# Reshaping a nanobody interface on a LytR/AlgR family regulator

The target, a LytR/AlgR family response regulator transcription factor from Weeksellaceae, or possibly one domain of it: MHNGYDEIIYIEAQGDYLKIVTKAGSYITLATLKSMENALVKTKLIKVQRSFIINTSFVRAINGNMIELDNGKSISISVNKKEELFRFLGLKQ

The starting nanobody: QVQLQESGGGLVQAGGSLRLSCAASGSISPKDLMGWYRQAPGKQREFVAISGSERTGVAGSVKGRFTISRDNAKNTVYLQMNSLEPEDTAVYYCNVDRGAREYWGQGTQVTVSA

Computed backbone of the complex, before any changes:
Amino acid sequence: MHNGYDEIIYIEAQGDYLKIVTKAGSYITLATLKSMENALVKTKLIKVQRSFIINTSFVRAINGNMIELDNGKSISISVNKKEELFRFLGLKQ
Amino acid sequence: QVQLQESGGGLVQAGGSLRLSCAASGSISPKDLMGWYRQAPGKQREFVAISGSERTGVAGSVKGRFTISRDNAKNTVYLQMNSLEPEDTAVYYCNVDRGAREYWGQGTQVTVSA
């Protein structure tokens, strides 16, 4: 049902809009990060801070509190989301 | 690859206006996102405005004062800044986002005096 979500690398809040970043291109849409988070329940996409949802399938590396994605984007992870991300990736702290 | 050159920054009194330009060299599609971010001393870089193929967006803090526009024939994005306030003082960066890659300009300084 949500096959289009597999191509998303990350989503960033930008005012009243979301920037949706995929390998094929980026676009903006009128939505809130909260509504998108609700639509992404039980997917590989998780919110890692107030302005960002990432696709865990595109995580290249984690260095301290910084997540590096396959497209070269680096995003800080909030303290309360770090354990959730590690469990989702199958990593032990 | 894409190279970005900002221009139009400078010193202006509060209440004044400036127009920033950012010319992109290289291959740019109308579907690529072009936009503006800014960074004040001691703060993180923040979103200002973005232009896609069918719509634009601006940050709430500049809504009604700043307008983004785009000339696809010239691969150029503009930021019209009206009713400038001292809090708008920052280095303004041009950005192009095509998903797989993100490109940044060198920045242009905008200083708004009281």

The site lies mostly on the target's strands. In the binder's CDR1, Leu33 rests against target Lys19, Ser26, Tyr27 and Ile28, while CDR2 covers target Tyr17 and Ile28. In CDR3, Asp97 pairs with target Lys19, and Glu102 with target Lys19 and Lys73. From the framework, Tyr37 and Phe47 meet target Gln14, and Lys63 forms a salt bridge with target Asp16.

All structures and binding effects here are inferred by computation, not observed. Each round makes replacements in the running best, initially the starting nanobody. Residues belong to the binder unless labelled as the target's.

## The three loops across the target's strands

In round 1, L33P+G57K+D97S+R98A appears to compromise predicted binding severely. The variant cannot be placed reliably, so only the old contacts offer clues. Serine lacks the charge that Asp97 offers target Lys19, and proline cannot reach as far as Leu33. Either could matter, but the effects of the four replacements cannot be separated. None is kept.

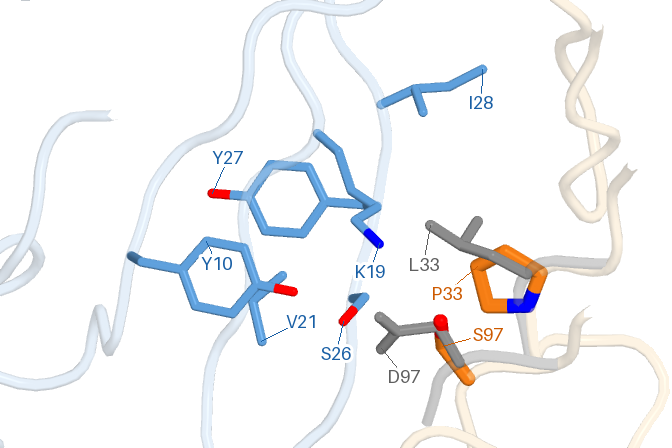
L33P and D97S are laid onto the earlier pose near target Lys19, Ser26 and Ile28, with old side chains gray, new ones orange and target residues blue. Only one of the repeated predictions is pictured each time, with dashes for its possible hydrogen bonds; a bond that most other predictions lack is treated as absent in the text.

Round 2's L33Q+I50L+T56Y+G99N variant is expected to be far less able to bind. Again no dependable arrangement emerges. Leu33 and Ile50 both lie against target Ile28, so making one polar and reshaping the other may disturb that hydrophobic patch. Thr56 and Gly99 form hydrogen bonds through their backbones, which larger side chains might displace. The starting design remains the running best.

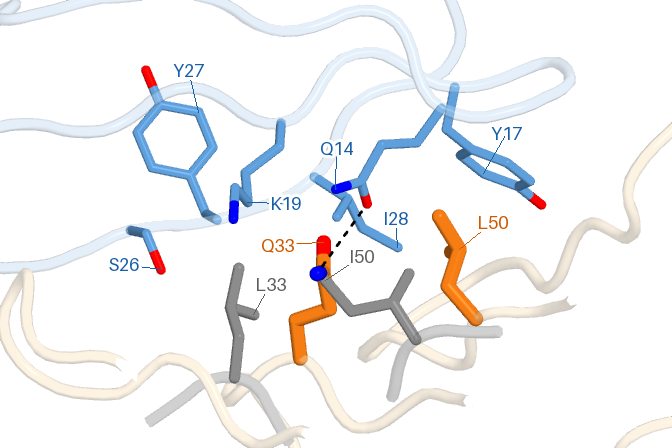
L33Q and I50L are shown with target Gln14, Lys19, Tyr27 and Ile28.

Predicted affinity class for K31S, in round 3: essentially unaltered. Lys31 in CDR1 only grazes target Ser26, and serine does the same. The lysine's length and charge seem to matter little at this edge of the site, and the replacement is not carried forward.

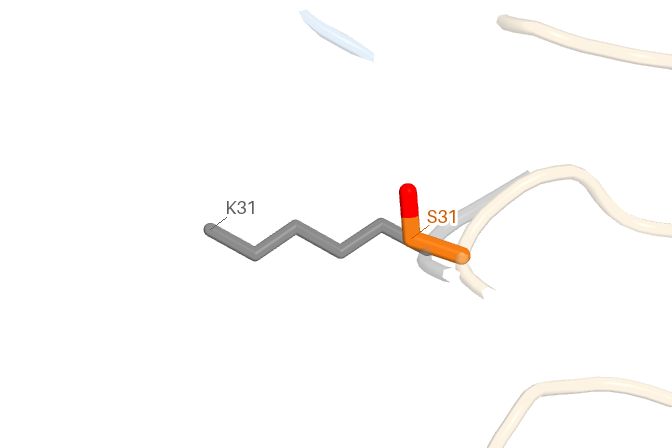
K31S is shown with no target residue near enough to draw.

Round 4 brings S29D+S53G+G57P+R98Q: a better predicted binder. Gly57 in CDR2 hardly reaches target Tyr17, whereas proline sits against target Gln14, Tyr17 and Ile28. Its ring adds nonpolar surface and restrains the backbone, a plausible source of the gain, though it is not tested alone. Positions 29 and 53 make no lasting contact, and position 98 stays peripheral. Elsewhere, Tyr37 settles against target Glu12, Ile50 leaves target Ile28, and Glu102 loses its salt bridge to target Lys19. All four replacements enter the running best.

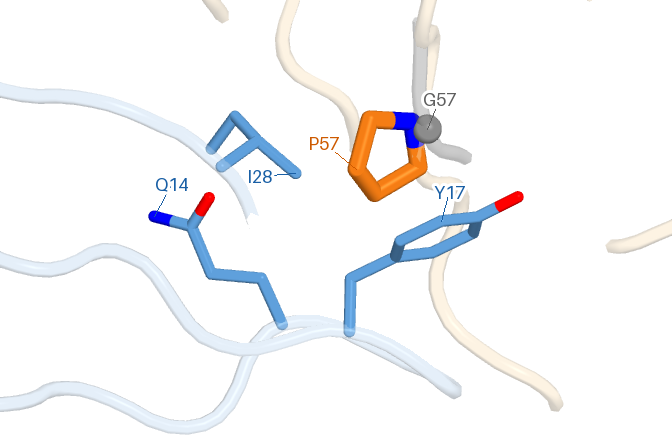
G57P is shown among target Gln14, Tyr17 and Ile28.

## CDR3 and its neighbors around target Lys19

In round 5, V58L+A59N+D97S+E102S appears to weaken modelled binding greatly, and is dropped. Val58 and Ala59 have little or no contact to lose, but Asp97 and Glu102 form salt bridges with target Lys19 and Lys73, respectively. Removing both negative charges opposite these lysines is a likely cause, although the variant yields no trustworthy complex to inspect.

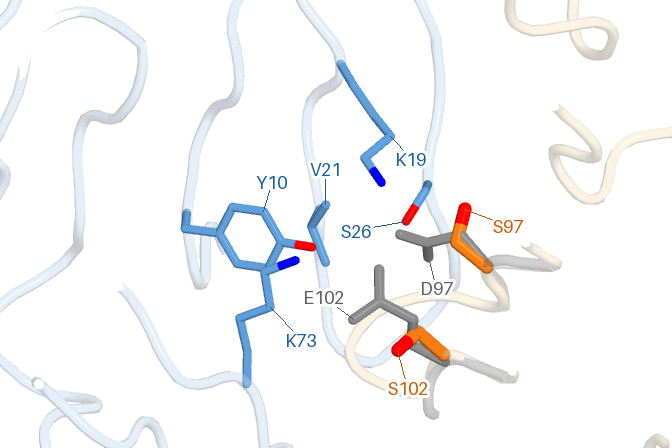
D97S and E102S are superimposed on the earlier pose beside target Lys19, Ser26 and Lys73.

The V58T+G99L variant of round 6 is predicted to leave the nanobody better able to bind. Position 58 just brushes target Gly15 before and after. Leu99 gives up the glycine's backbone hydrogen bonds to target Ser26 and Asn71, and only skims target Ala24 and Gly25. However, the Ala100 backbone now bonds to target Asn71, and Glu102 regains target Lys19 while approaching the like charge of target Glu12. This suggests that CDR3 settles differently. Both replacements are carried forward.

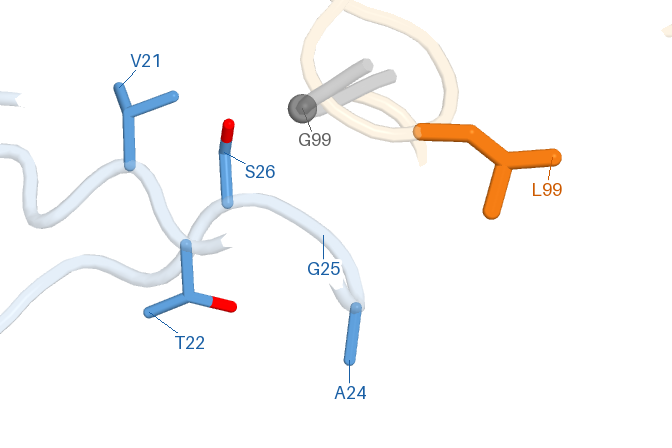
G99L is shown beside target Ala24, Gly25 and Ser26.

Computed affinity class for round 7's L33P+P57K+A100I+E102Q: heavily compromised. The nanobody adopts a different pose. Pro33 meets target Leu30 instead of the leucine's partners, and Lys57 retains only target Tyr17. Ile100 moves to target Leu40, while Gln102 trades the salt bridges for contact with target Tyr27 and a backbone hydrogen bond to target Asn3. The new contacts apparently do not repay those lost, and the running best stands.

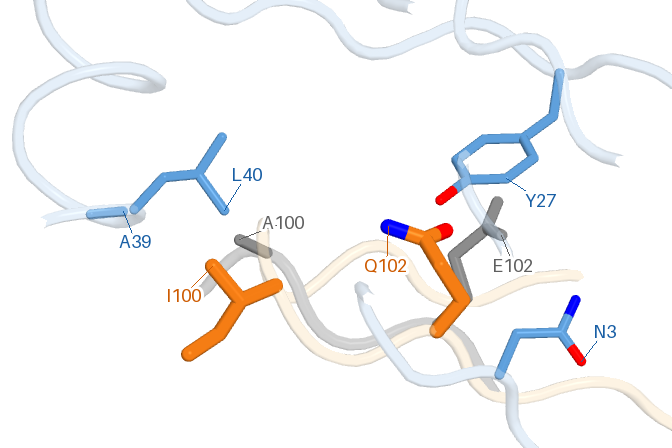
A100I and E102Q are shown near target Asn3, Tyr27 and Leu40, with the old binder laid onto the new pose.

Round 8 tries L33I+I50L+P57L+D97R: a far worse predicted binder, with no reliable placement. Arginine puts a positive charge where aspartate paired with target Lys19, which could turn attraction into repulsion. The other replacements remain hydrophobic but reshape the surface facing target Gln14, Tyr17 and Ile28, so they may share the blame. All are discarded.

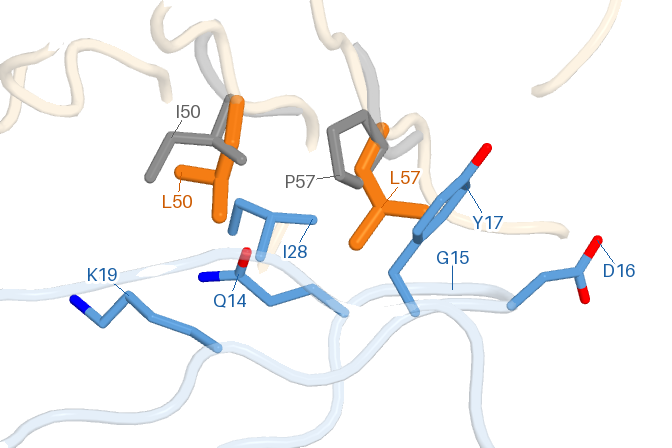
P57L and I50L are overlaid on the earlier pose near target Gln14, Tyr17 and Ile28.

In round 9, L99G appears to compromise computed binding. Glycine recovers its backbone hydrogen bonds to target Ser26 and Asn71, but Ala100 loses its own to target Asn71, and Tyr37 no longer leans on target Glu12. This lone reversion shows that the predictions prefer Leu99, which stays. Since leucine makes so little contact, its benefit may come from limiting the loop's flexibility.

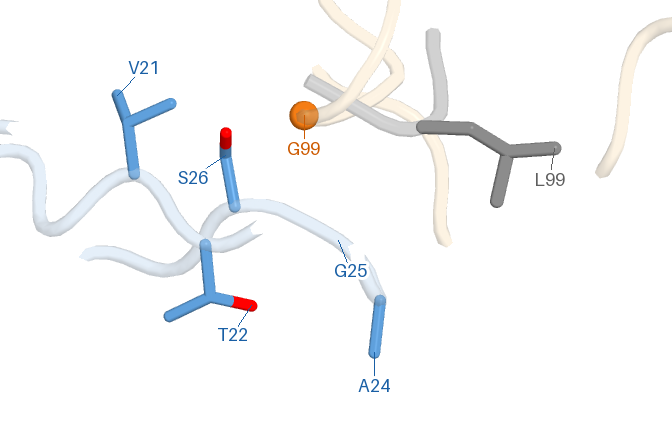
L99G is shown next to target Ala24, Gly25 and Ser26.

## The patch around target Ile28 and the CDR3 rim

Round 10's L33V+I50Y+R55Y+P57A variant is expected to be much less able to bind. No convincing complex is modelled. Leu33, Arg55 and Pro57 all touch target Ile28 in the running best, and Arg55 also hydrogen bonds to its backbone. Shrinking positions 33 and 57 while introducing aromatic rings at 50 and 55 probably spoils this fit. Nothing is retained.

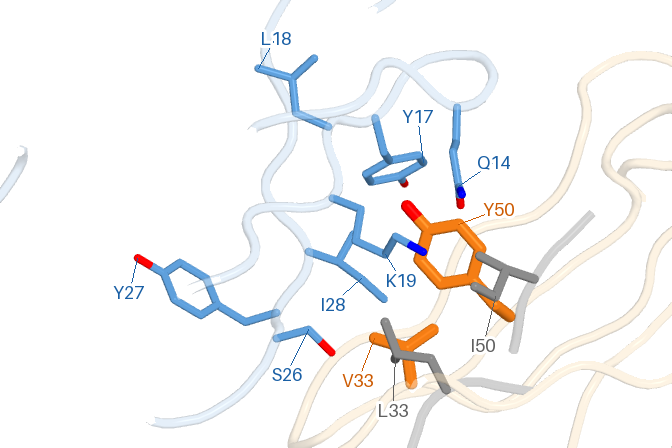
L33V and I50Y are shown with target Gln14, Tyr17, Lys19 and Ile28.

Predicted affinity class for D29S+A100G, in round 11: compromised. Position 29 has no persistent contact in either form. Gly100 keeps the backbone hydrogen bond to target Asn71 but loses the alanine's contact with target Gly25. The missing methyl group and a looser loop could explain the decline, though an indirect effect of D29S remains possible. Asp29 and Ala100 stay.

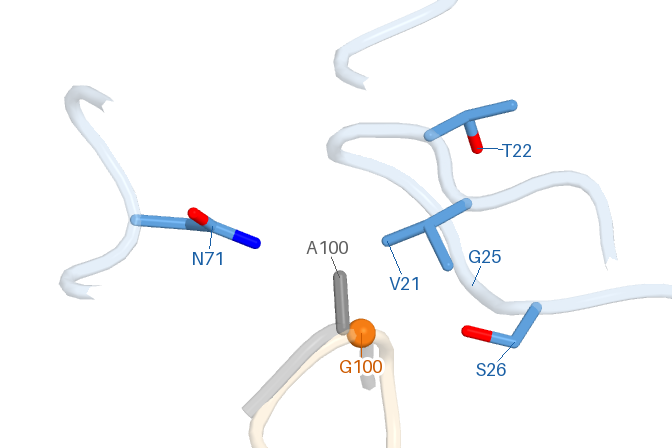
A100G is shown near target Gly25, Ser26 and Asn71.

Round 12 gives K31S+L33F: a worse binder in the predictions. Phe33 touches target Ser26, Tyr27 and Ile28 but loses the leucine's contact with target Lys19. Arg55 also stops resting on target Ile28, and framework Arg45 comes near the like charge of target Lys73. Because K31S is neutral in round 3 and makes no steady contact here, the bulky ring is the likelier cause. Neither replacement is kept.

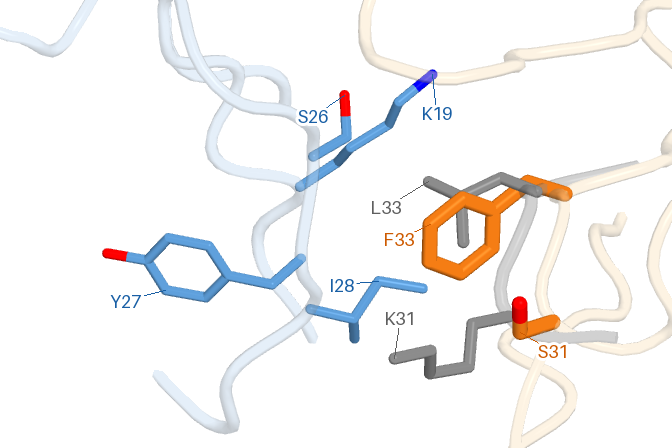
L33F and K31S are shown with target Lys19, Ser26, Tyr27 and Ile28.

In round 13, P57A+T58V+L99G+E102D appears to reduce predicted binding sharply. Ala57 reaches only target Tyr17, and Gly99 repeats a reversion already found unfavorable. Asp102 keeps the negative charge yet loses the salt bridges to target Lys19 and Lys73, perhaps because it is one carbon shorter. Leu33 also parts from target Ile28, and Tyr37 from target Glu12. The damage may be cumulative, and the running best is unchanged.

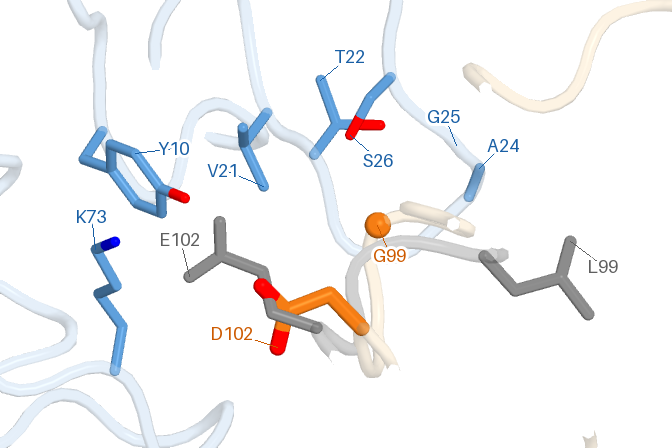
L99G and E102D are shown with target Tyr10, Gly25, Ser26 and Lys73.

## Side chains facing target Lys19, Gln14 and Gly15

The D97S variant of round 14 is predicted to leave the nanobody far less able to bind. Asp97 forms a salt bridge with target Lys19 and a hydrogen bond with target Ser26. With the shorter, uncharged serine, the binder finds no dependable position. This replacement alone could therefore account for the losses in rounds 1 and 5, although its companions there are not necessarily harmless. Asp97 stays.

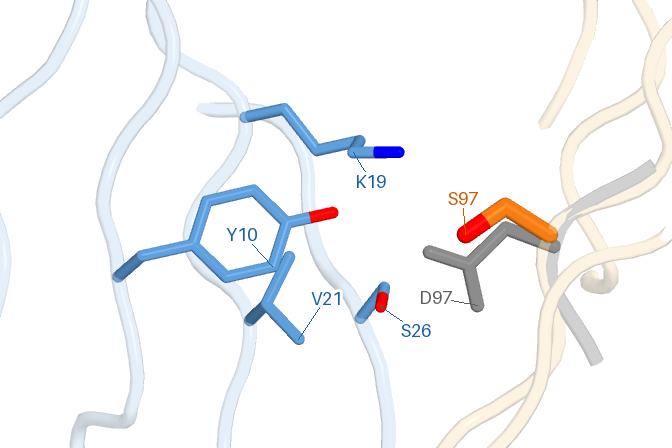
D97S is laid onto the earlier pose beside target Tyr10, Lys19, Val21 and Ser26.

Modelled affinity class for L33I, in round 15: compromised. Isoleucine keeps the contacts with target Lys19, Ser26 and Ile28 and adds target Tyr27, while Ile50 regains target Ile28. The contacts do not explain the loss. Branching closer to the backbone may suit this position less well, and Leu33 is retained.

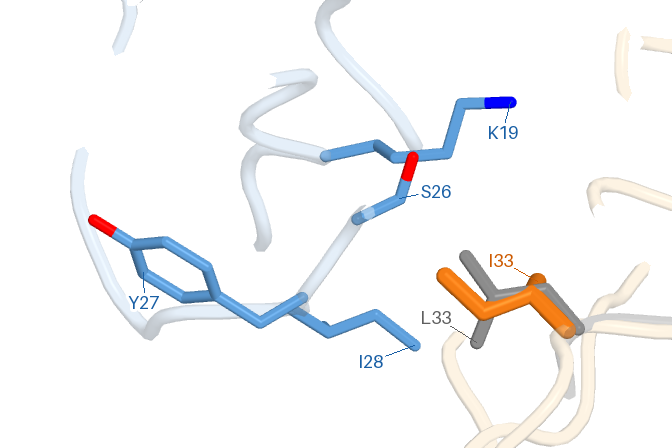
L33I is shown against target Lys19, Ser26, Tyr27 and Ile28.

Round 16 tries I50N: a better predicted binder. Ile50 in CDR2 simply lies against target Gln14. Asparagine keeps that contact, adds a hydrogen bond to the same residue and also touches target Ile28. An amide can both donate and accept hydrogen bonds, so it plausibly suits the neighboring glutamine better than a hydrocarbon of similar size does. Asn50 joins the running best.

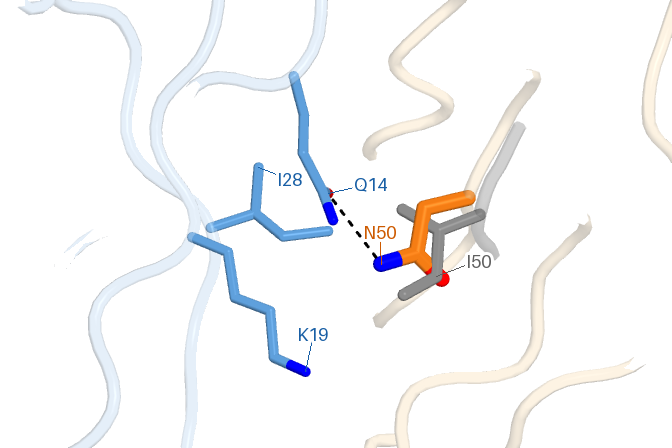
I50N is shown with target Gln14, Lys19 and Ile28.

In round 17, L33G+P57I+D97E+A100P appears to compromise computed binding badly, and no credible pose results. Glycine removes the Leu33 side chain, and isoleucine replaces the ring next to target Tyr17. Glu97 preserves the charge but may overshoot target Lys19 and Ser26, while Pro100 constrains a backbone that bonds to target Asn71. Any of these could contribute, and none is adopted.

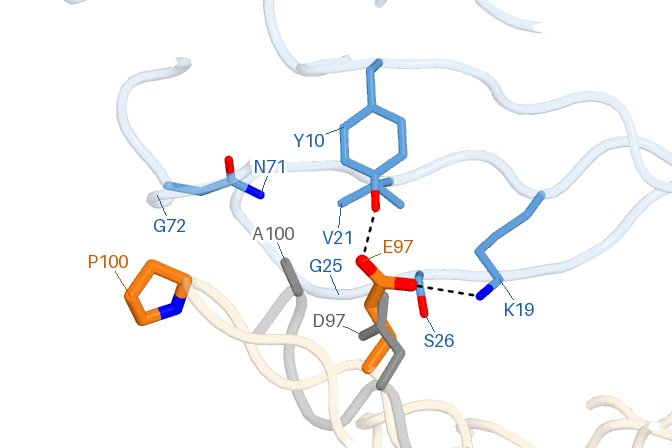
D97E and A100P are shown near target Lys19, Gly25, Ser26 and Asn71.

Round 18's A59I variant is expected to leave the nanobody about as able to bind as before. Alanine and isoleucine both make only glancing contact with target Gly15, so the added bulk seems to find nothing to fill at this end of CDR2. Ala59 remains.

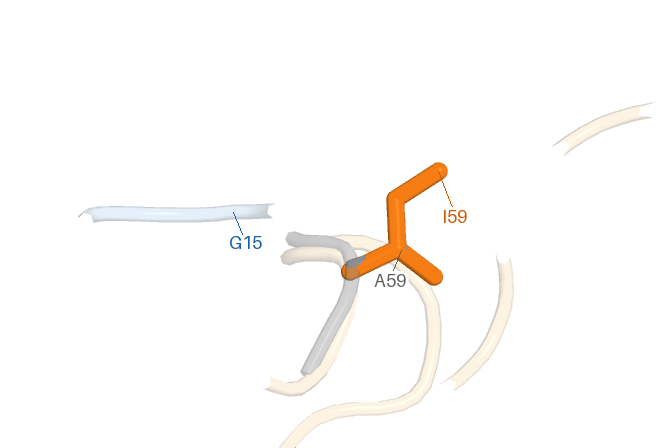
A59I is shown beside target Gly15.

## The whole interface

The best design overall is that of round 16, which carries S29D+I50N+S53G+G57P+V58T+R98Q+G99L. It is predicted to bind far better than the start, and its interface is modelled with confidence.

Its sequence: QVQLQESGGGLVQAGGSLRLSCAASGSIDPKDLMGWYRQAPGKQREFVANSGGERTPTAGSVKGRFTISRDNAKNTVYLQMNSLEPEDTAVYYCNVDQLAREYWGQGTQVTVSA

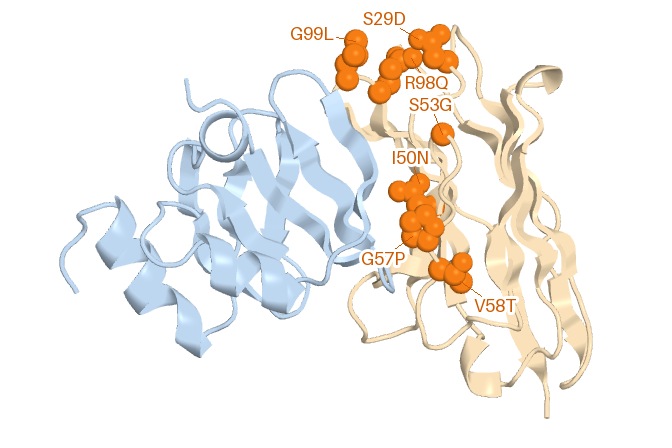
The final complex is shown with the target pale blue, the binder pale orange and side chains that differ from the start as orange spheres.

Against this target, the predictions favor acidic side chains opposite the lysines. The clearest case is Asp97, which engages target Lys19 and Ser26. Glu102 spans target Lys19 and Lys73 and seems to need both its charge and its length, though it is only ever changed alongside other positions.

Around target Gln14, Tyr17 and Ile28, they favor a close fit of shape and polarity: leucine at 33, a small hydrogen-bonding amide at 50 and, on less direct evidence, proline at 57 beside Arg55. Framework Tyr37, Phe47 and Lys63 complete the modelled interface but are never varied. In CDR3, leucine is preferred to glycine at 99, with Ala100 lying against target Gly25 and bonding to target Asn71.

The predictions argue against removing the charge at 97, putting glycine at 99 and probably 100, or exchanging Leu33 even for its isomer. Every variant that changes several of the main contact residues at once fares far worse, while the single replacements at peripheral positions 31 and 59 make little predicted difference.